User: The target is a cupin domain-containing protein from Haloprofundus.

Target sequence: MYSRINLADVDAHEADVADAHVKPVGYHLRPAQMRPNVWTFERGESTPSHYQEQQEELYAVLDGRFEFRIEDETLELVPDDYVVVEPQARRRLTAVESGTVLVVGAPNVKDDGVVLDEE

Starting minibinder: DTRDEGDYEVDARYFDTAMSKMVLVEVIDEDGESLLFSSVPVNEDTLTEEGEVSAEIEFEDSDGETKTLSITARILDGANEAEILSVEIRN

Folding the sequences together gives this model.
């Protein structure tokens, strides 16, 4: 069977350690194997540098423009760019222009993200 | 986890990302309308030794009356699992 939601119907929630908001589409869709979420950013907002212990993550830019630092590389991302990030790779996403990003992780494991000190 | 409280249905689930840990809470009226969708932070200041978080959250029902949700939930081992230990909706 299936579940469906339109992003416009999903409320955004403030993140604890990032200057962004999350739309927890996974709460509404209830997938068993995946962890889908949509992040919304205003210009200049950023995640901290972080990595995932087990989850591989797909990032897809839905709107805006982003700078995506992955280890020693920096990418500029625009709508319809897709990036897969392996576990353990250190990453930081920053909005150059306000926008939204779909992030889908797998497998579905909790408490997998590790925030890094920038100092 | 889902519980009935009077004319309302209350749902709670654990939700986390690298940047957020929370229990997401939804209150739904008897017609299926979402009246509240909110988050209860989970961190060192909010989580008890027993793995529980609590909150009181105001919302408006479909008639415009202000209600208060009181909820205590326990974080379980499953990826998105939380158990509602107590729930009350009052004026």
């Amino acid at each position: 069977m299936y579940s469906r939601i339109n992003l416009a119907d999903v409320d955004a929630h403030e993140a604890d350690v990032a200057d962004a908001h999350v739309k927890p589409v996974g709460y509404h869709l209830r997938p068993a194997q995946m962890r889908p979420n949509v992040w919304t950013f205003e210009r200049g907002e950023s995640t901290p540098s972080h990595y995932q212990e087990q989850q591989e993550e797909l990032y897809a830019v839905l709107d805006g423009r982003f700078e995506f630092r992955i280890e020693d590389e920096t990418l500029e991302l625009v709508p319809d760019d897709y990036v897969v990030v392996e576990p353990q790779a250190r990453r930081r996403l920053t909005a150059v222009e306000s926008g939204t990003v779909l992030v889908v992780g797998a497998p579905n494991v909790k408490d997998d993200g590790v925030v890094l000190d920038e100092e | 986890d889902t519980r009935d409280e009077g004319d309302y249905e209350v749902d709670a689930r654990y939700f986390d990302t690298a940047m957020s840990k929370m229990v997401l809470v939804e209150v739904i009226d008897e017609d299926g309308e979402s009246l509240l969708f909110s988050s209860v932070p989970v961190n060192e200041d909010t989580l008890t030794e027993e793995g529980e978080v609590s909150a009181e959250i105001e919302f408006e029902d479909s008639d415009g009356e202000t209600k208060t949700l009181s909820i205590t939930a326990r974080i379980l081992d499953g990826a998105n699992e939380a158990e509602i230990l107590s729930v009350e909706i009052r004026n």

All structures and outcomes here come from computational prediction, not from an assay.

The first step is R13D/A79W. The binder's strand residue Arg13 lies against target Tyr27 and the like-charged Arg30, and its loop residue Ala79 touches target Asn108. Is predicted binding better afterward, or not?

Advisor: Not. It's worse. Asp13 forms a salt bridge with target Arg30 and Trp79 hydrogen-bonds to Asn108, but binder Asp11 loses its own bridge to Arg30 and Glu26 its bond to target Tyr27. The new contacts may just displace established ones.

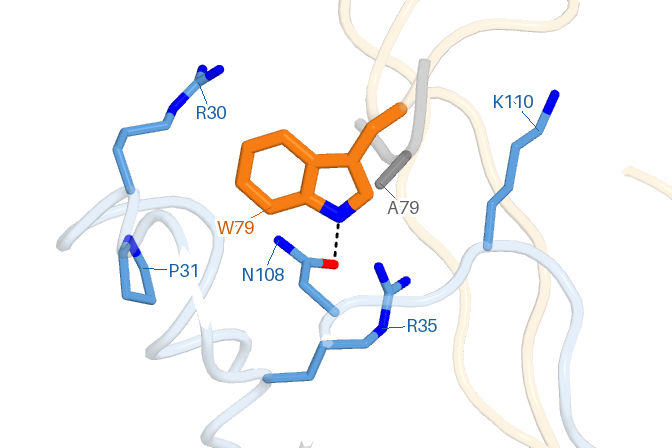
A79W near target Arg35, Asn108 and Lys110, with the old side chain gray, the new one orange and target residues blue. Dashes in these pictures mark polar contacts in a single prediction; the discussion ignores those that don't recur across predictions.

User: Assess whether A79P alone, at that Asn108 contact, is likely to gain or lose affinity.

Advisor: Likely to gain, and it becomes the working design. Pro79 touches the same target residue, so the benefit may come from proline stiffening the loop.

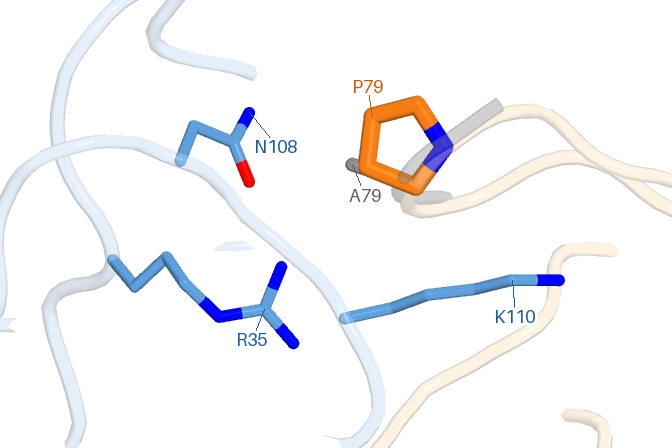
A79P beside target Arg35, Asn108 and Lys110.

User: R13K/E26R/P79L changes Arg13, Pro79 and the strand residue Glu26, which hydrogen-bonds to target Tyr27. I need a binder at least as good as the working design. Does this clear that bar?

Advisor: No, it is predicted to fall far short, with no reliable bound structure. Arg26 reverses a charge near target Arg30 and Leu79 frees the loop, but the effects can't be separated.

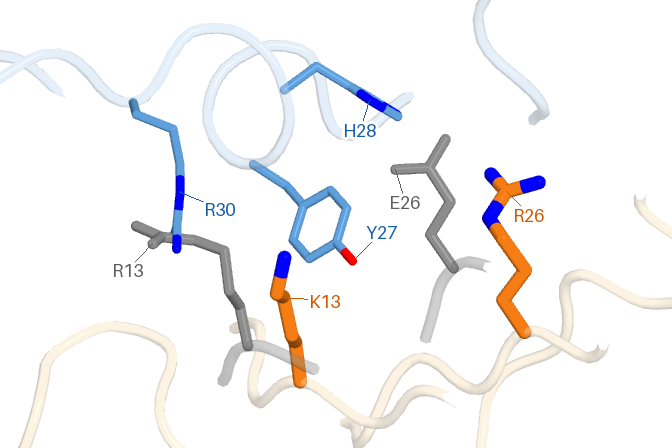
R13K and E26R with target Tyr27, His28 and Arg30.

User: On one binder strand, Phe37 rests against target His13, Pro24, Tyr27 and His28, and Ser39 hydrogen-bonds to His13. Is F37S/S39T/P79L predicted to bind more strongly?

Advisor: No, it appears to bind far more weakly, and its placement is uncertain. Serine probably leaves that ring-rich patch uncovered, though Thr39 or the lost proline could also be responsible.

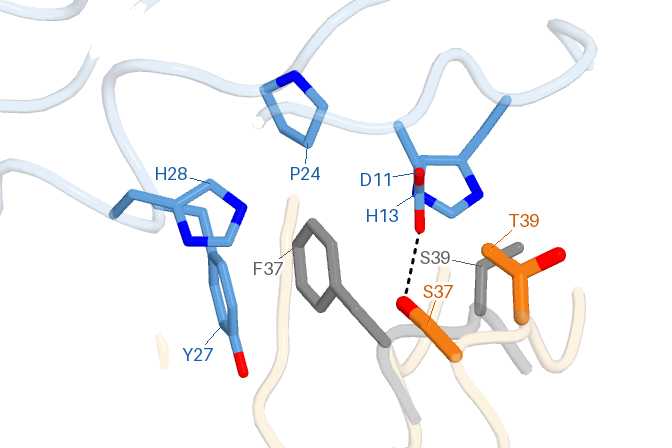
F37S and S39T near target His13, Pro24, Tyr27 and His28.

User: The binder's strand residue Tyr14 lies against target Lys110 and hydrogen-bonds to Asp111, while loop residue Asn80 grazes Arg35 and Asn108. How should Y14S/N80S rank against the working design?

Advisor: About level in the predictions, so it isn't kept. Ser14 has no stable contact and Ser80 only brushes target Arg35. Binder Pro79 gains contacts with target Arg35 and Val109, which may compensate.

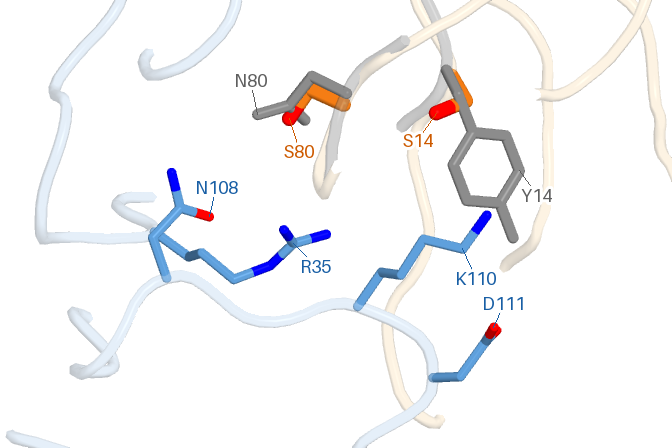
Y14S and N80S with target Arg35, Asn108, Lys110 and Asp111.

User: Binder Phe15 covers target Val22, Pro24 and Asn37. Its strand neighbor Asp16 pairs with target Arg35, touches Lys110 and hydrogen-bonds to the Asp111 backbone. Loop residue Asp77 skims Lys110. Weaker or stronger with F15M/D16A/D77F?

Advisor: Weaker, as modelled. Met15 reaches only target Val22, and Phe77 finds no lasting partner. Ala16 keeps a backbone bond to Arg35 but loses the salt bridge and the bond to Asp111, a plausible cost.

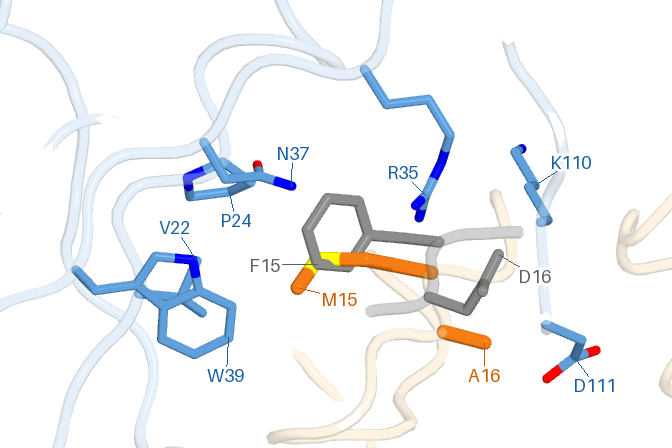
D16A and F15M near target Val22, Pro24, Arg35 and Asp111.

User: R13E/D16A alters the binder's arginine beside target Arg30 and that same aspartate. Is predicted binding better, or not?

Advisor: Not. It's worse. Glu13 bridges to target Arg30, but Ala16 sheds the same polar contacts. Both D16A variants decline, suggesting the aspartate matters, though neither isolates it.

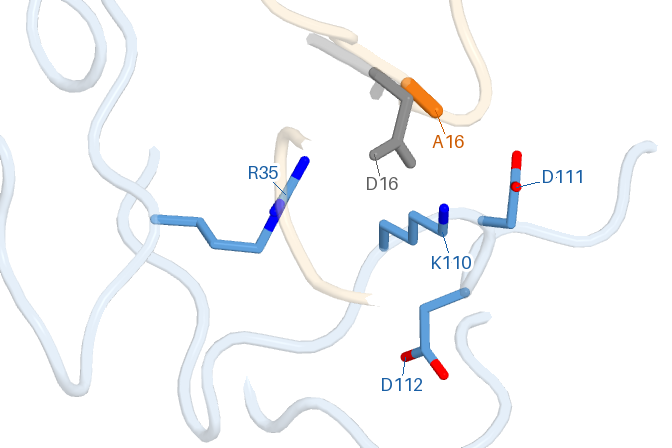
D16A with target Arg35, Lys110, Asp111 and Asp112.

User: S39I/D77I replaces the serine bonded to target His13 and the aspartate skimming Lys110. Is it likely to gain or lose affinity?

Advisor: Likely to lose a great deal, and no dependable complex emerges. Isoleucine is bulkier than serine and can't make its hydrogen bond, which may matter, but position 77 changes too.

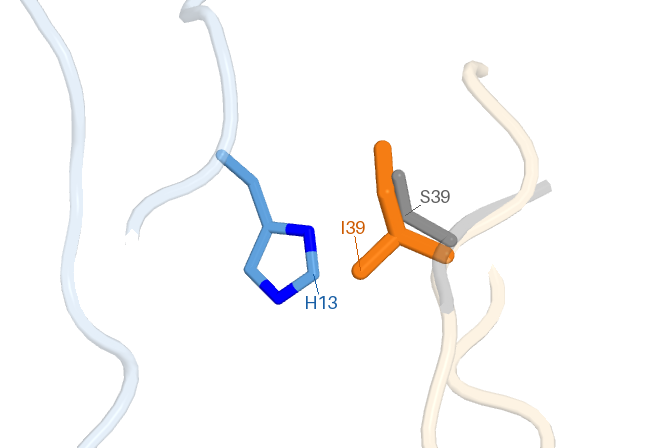
S39I beside target His13.

User: The binder's strand residue Thr17 sits against target Trp39. Does T17W at least equal the working design?

Advisor: Yes, it is predicted to match it, though it isn't adopted. Trp17 also reaches target Ala15, Val22 and Pro24, while binder Phe15 shifts from Val22, Pro24 and Asn37 to Gly26 and Tyr27. The two rings seem to compete for one surface.

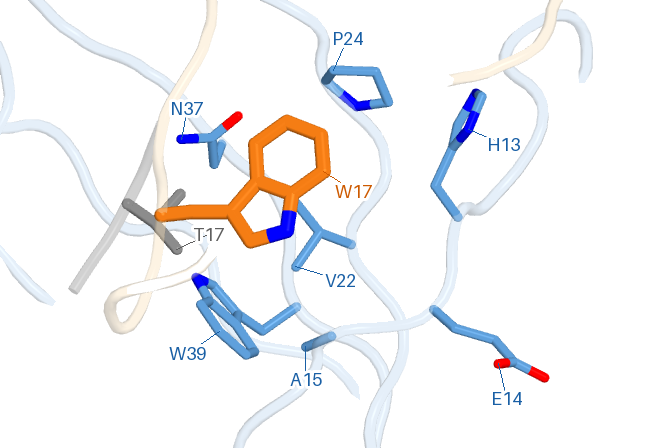
T17W among target Ala15, Val22, Pro24 and Trp39.

User: Binder Ser20, on a strand, lightly touches target Glu14, Ala15, Asp16 and Trp39, and Asn80 grazes Arg35 and Asn108. Is S20A/N80D predicted to bind more strongly?

Advisor: Yes, it appears to, and both mutations are carried forward. Ala20 settles against target Ala15, while Asp80 forms a salt bridge with Arg35 and a hydrogen bond with Asn108. Either the snug methyl group or the complementary charge could account for it.

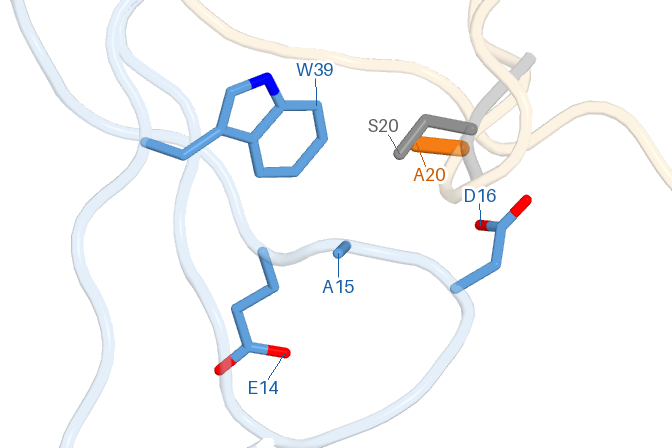
S20A with target Glu14, Ala15, Asp16 and Trp39.

User: A20W/S38H changes that alanine and the strand residue Ser38, which brushes target His13. How should it rank?

Advisor: Far below the working design in the predictions. Trp20 touches target Ala15, Ala20, His21, Val22 and Trp39, and His38 remains marginal. Binder Leu24 loses target His13, so the added bulk may disturb the fit despite making more contacts.

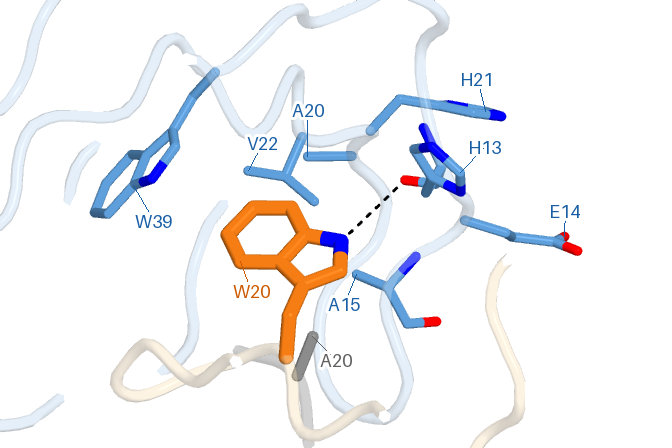
A20W among target Ala15, Ala20, His21, Val22 and Trp39.

User: F15L/S38G changes the ring over target Val22, Pro24 and Asn37, along with that same serine. Weaker or stronger?

Advisor: Stronger, as computed, making this the working design. Leu15 touches only target Val22, and Gly38 hardly reaches His13. Binder Asp16 regains a contact with target Lys110 but loses its bridge to Arg35, and Tyr14 loses its bond to Asp111. The contacts don't explain the gain.

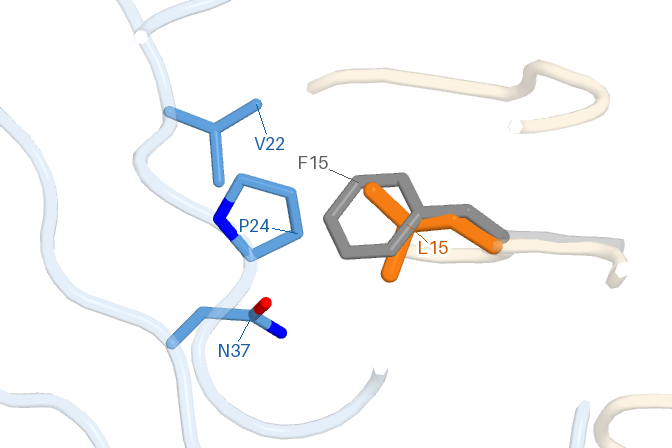
F15L near target Val22, Pro24 and Asn37.

User: On the binder's strands, Met22 touches target His13, Glu26 bonds to Tyr27, and Phe37 covers His13, Pro24, Tyr27 and His28. Is predicted binding better after M22F/E26T/F37L, or not?

Advisor: Not. It's much worse. Phe22 adds target Val22, Thr26 keeps the hydrogen bond but no longer packs against Tyr27, and Leu37 touches only Tyr27. Binder Leu15 loses Val22 and Leu24 loses His13, so Phe22 may be crowding its neighbors.

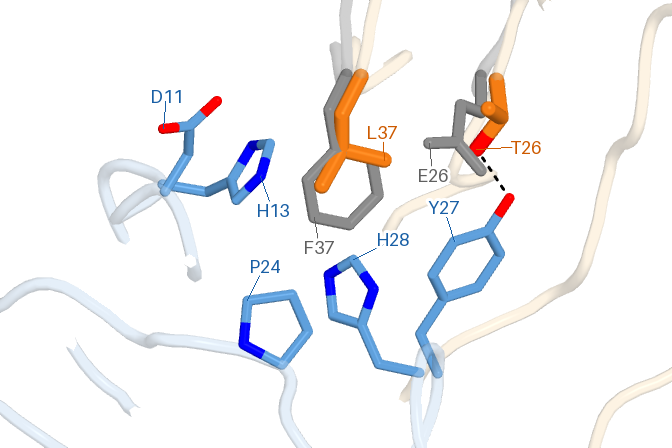
F37L and E26T with target His13, Pro24, Tyr27 and His28.

User: Binder Asp45 is in a loop with no consistent target contact. Is D45E likely to gain or lose affinity?

Advisor: Likely neither, and the working design stands. Glu45 keeps the charge and also stays clear of the target.

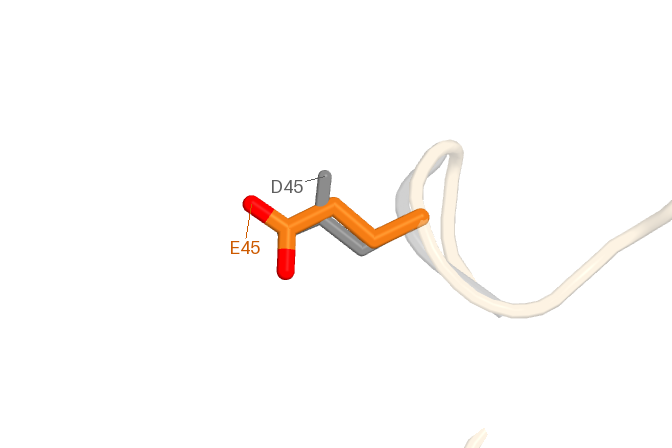
D45E, with no target residue close enough to draw.

User: Binder Lys67 is on a strand away from the interface. Does K67R at least equal the working design?

Advisor: Yes, the prediction is a match, and Lys67 stays. Arg67 is another positive side chain without a target partner, which probably explains the tie.

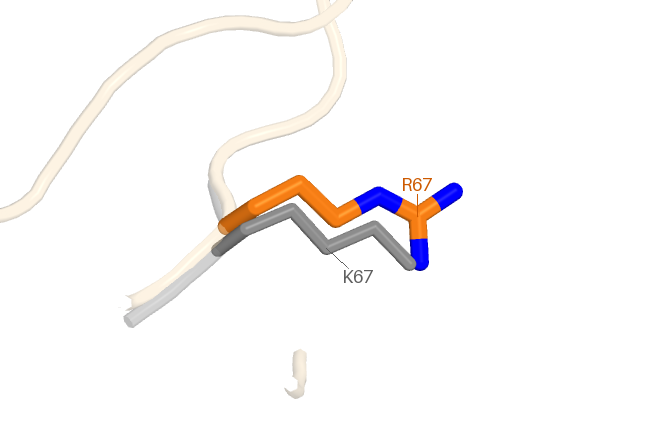
K67R, with no target residue in range.

User: D1G/F37L/S62A changes the binder's terminal Asp1 and loop residue Ser62, neither with a stable target contact, plus Phe37 on the patch around target Tyr27. Is it predicted to bind more strongly?

Advisor: Yes, it appears to, and all three are kept. Gly1 and Ala62 remain out of contact, and Leu37 touches only target Tyr27. Binder Leu15 moves from target Val22 to Pro24, and Met22 picks up Val22. A subtle repacking may help, though no mutation is isolated. Since Leu37 is tolerated here, the earlier loss with it more likely involves M22F or E26T.

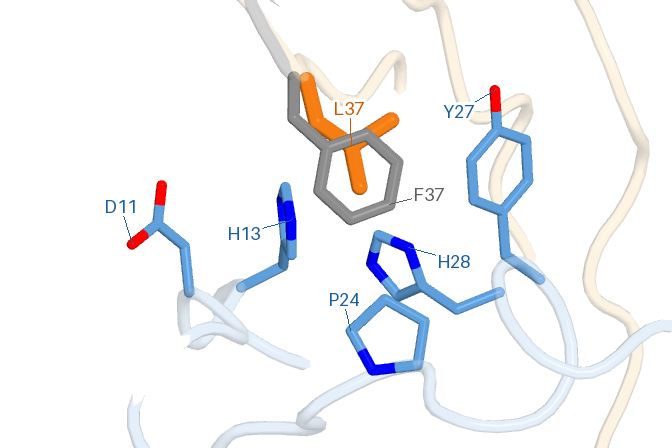
F37L near target His13, Pro24, Tyr27 and His28.

User: Binder Leu15 now rests on target Pro24, while Pro79 touches Asn108 and Val109 and bonds through its backbone to Arg35. How should L15G/P79T rank?

Advisor: Far below the working design, with no trustworthy predicted complex. Glycine removes a hydrophobic contact and tends to destabilize strands, while threonine gives up proline's rigidity. Either could be costly.

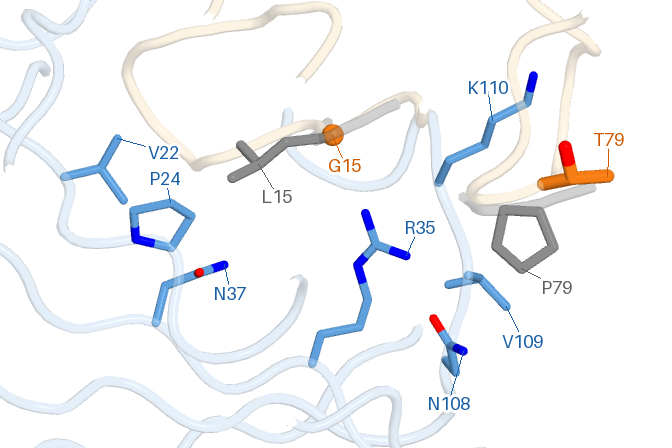
P79T and L15G, overlaid on the earlier design's pose, near target Pro24, Arg35, Asn108 and Val109.

User: In the binder's loops, Ala18 fits against target His50 and Gly113, and Asn43 hydrogen-bonds to target Asp16. Weaker or stronger with A18N/N43D?

Advisor: Much weaker, as modelled. Asn18 bonds to target Gln52 but leaves His50, and Asp43 loses its partner, plausibly because two aspartates repel. Binder Leu15, Ala20 and Met22 also lose packing contacts.

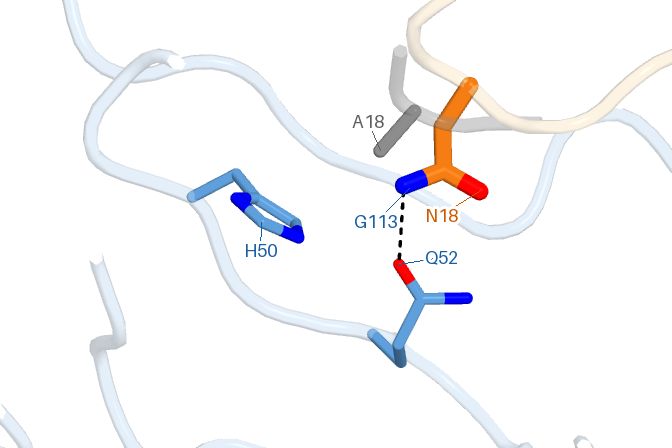
A18N with target His50, Gln52 and Gly113.

User: Which design is best overall, and what does this target want?

Advisor: The best carries D1G/F15L/S20A/F37L/S38G/S62A/A79P/N80D. It is predicted to bind far better than the start, with a confidently modelled interface.

Final sequence: GTRDEGDYEVDARYLDTAMAKMVLVEVIDEDGESLLLGSVPVNEDTLTEEGEVSAEIEFEDADGETKTLSITARILDGPDEAEILSVEIRN

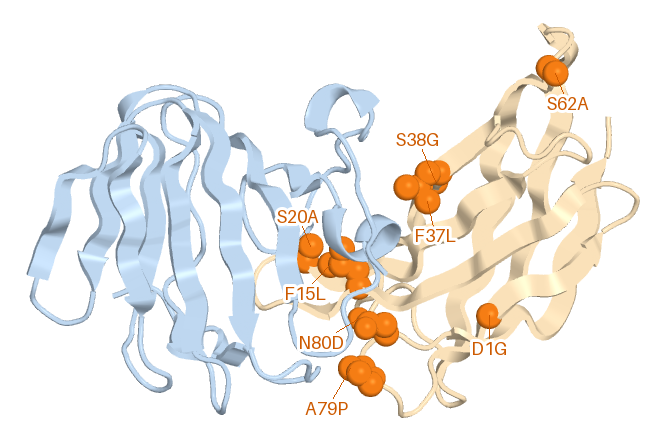
The whole final complex, with the target pale blue, the binder pale orange and side chains that differ from the start as orange spheres.

The predictions favor moderately sized hydrophobic side chains over target His13, Val22, Pro24 and Tyr27, supplied by binder Leu15, Met22, Leu24 and Leu37. Around target Trp39 and His50, they favor small residues at binder positions 18 and 20, with Met19 packing on Trp39 and making backbone bonds to target Val17 and Ala18.

They also favor well-placed polar partners. Binder Asp16 and Asp80 engage target Arg35, Asp11 pairs with Arg30, and Lys21 with Asp111. Binder Glu26, Ser39 and Asn43 hydrogen-bond to target Tyr27, His13 and Asp16, respectively. Proline at binder position 79, beside target Asn108, is the only improvement shown by a single mutation.

The predictions disfavor variants that replace that proline, strip positions 15 or 37 down to glycine or serine, enlarge 18, 20, 22 or 39, remove binder Asp16 or Glu26, or put an acid at 13 or 43. Those warnings all come from combined mutations, so individual blame is uncertain. Extra contacts alone don't ensure better predicted binding, especially when they displace existing ones.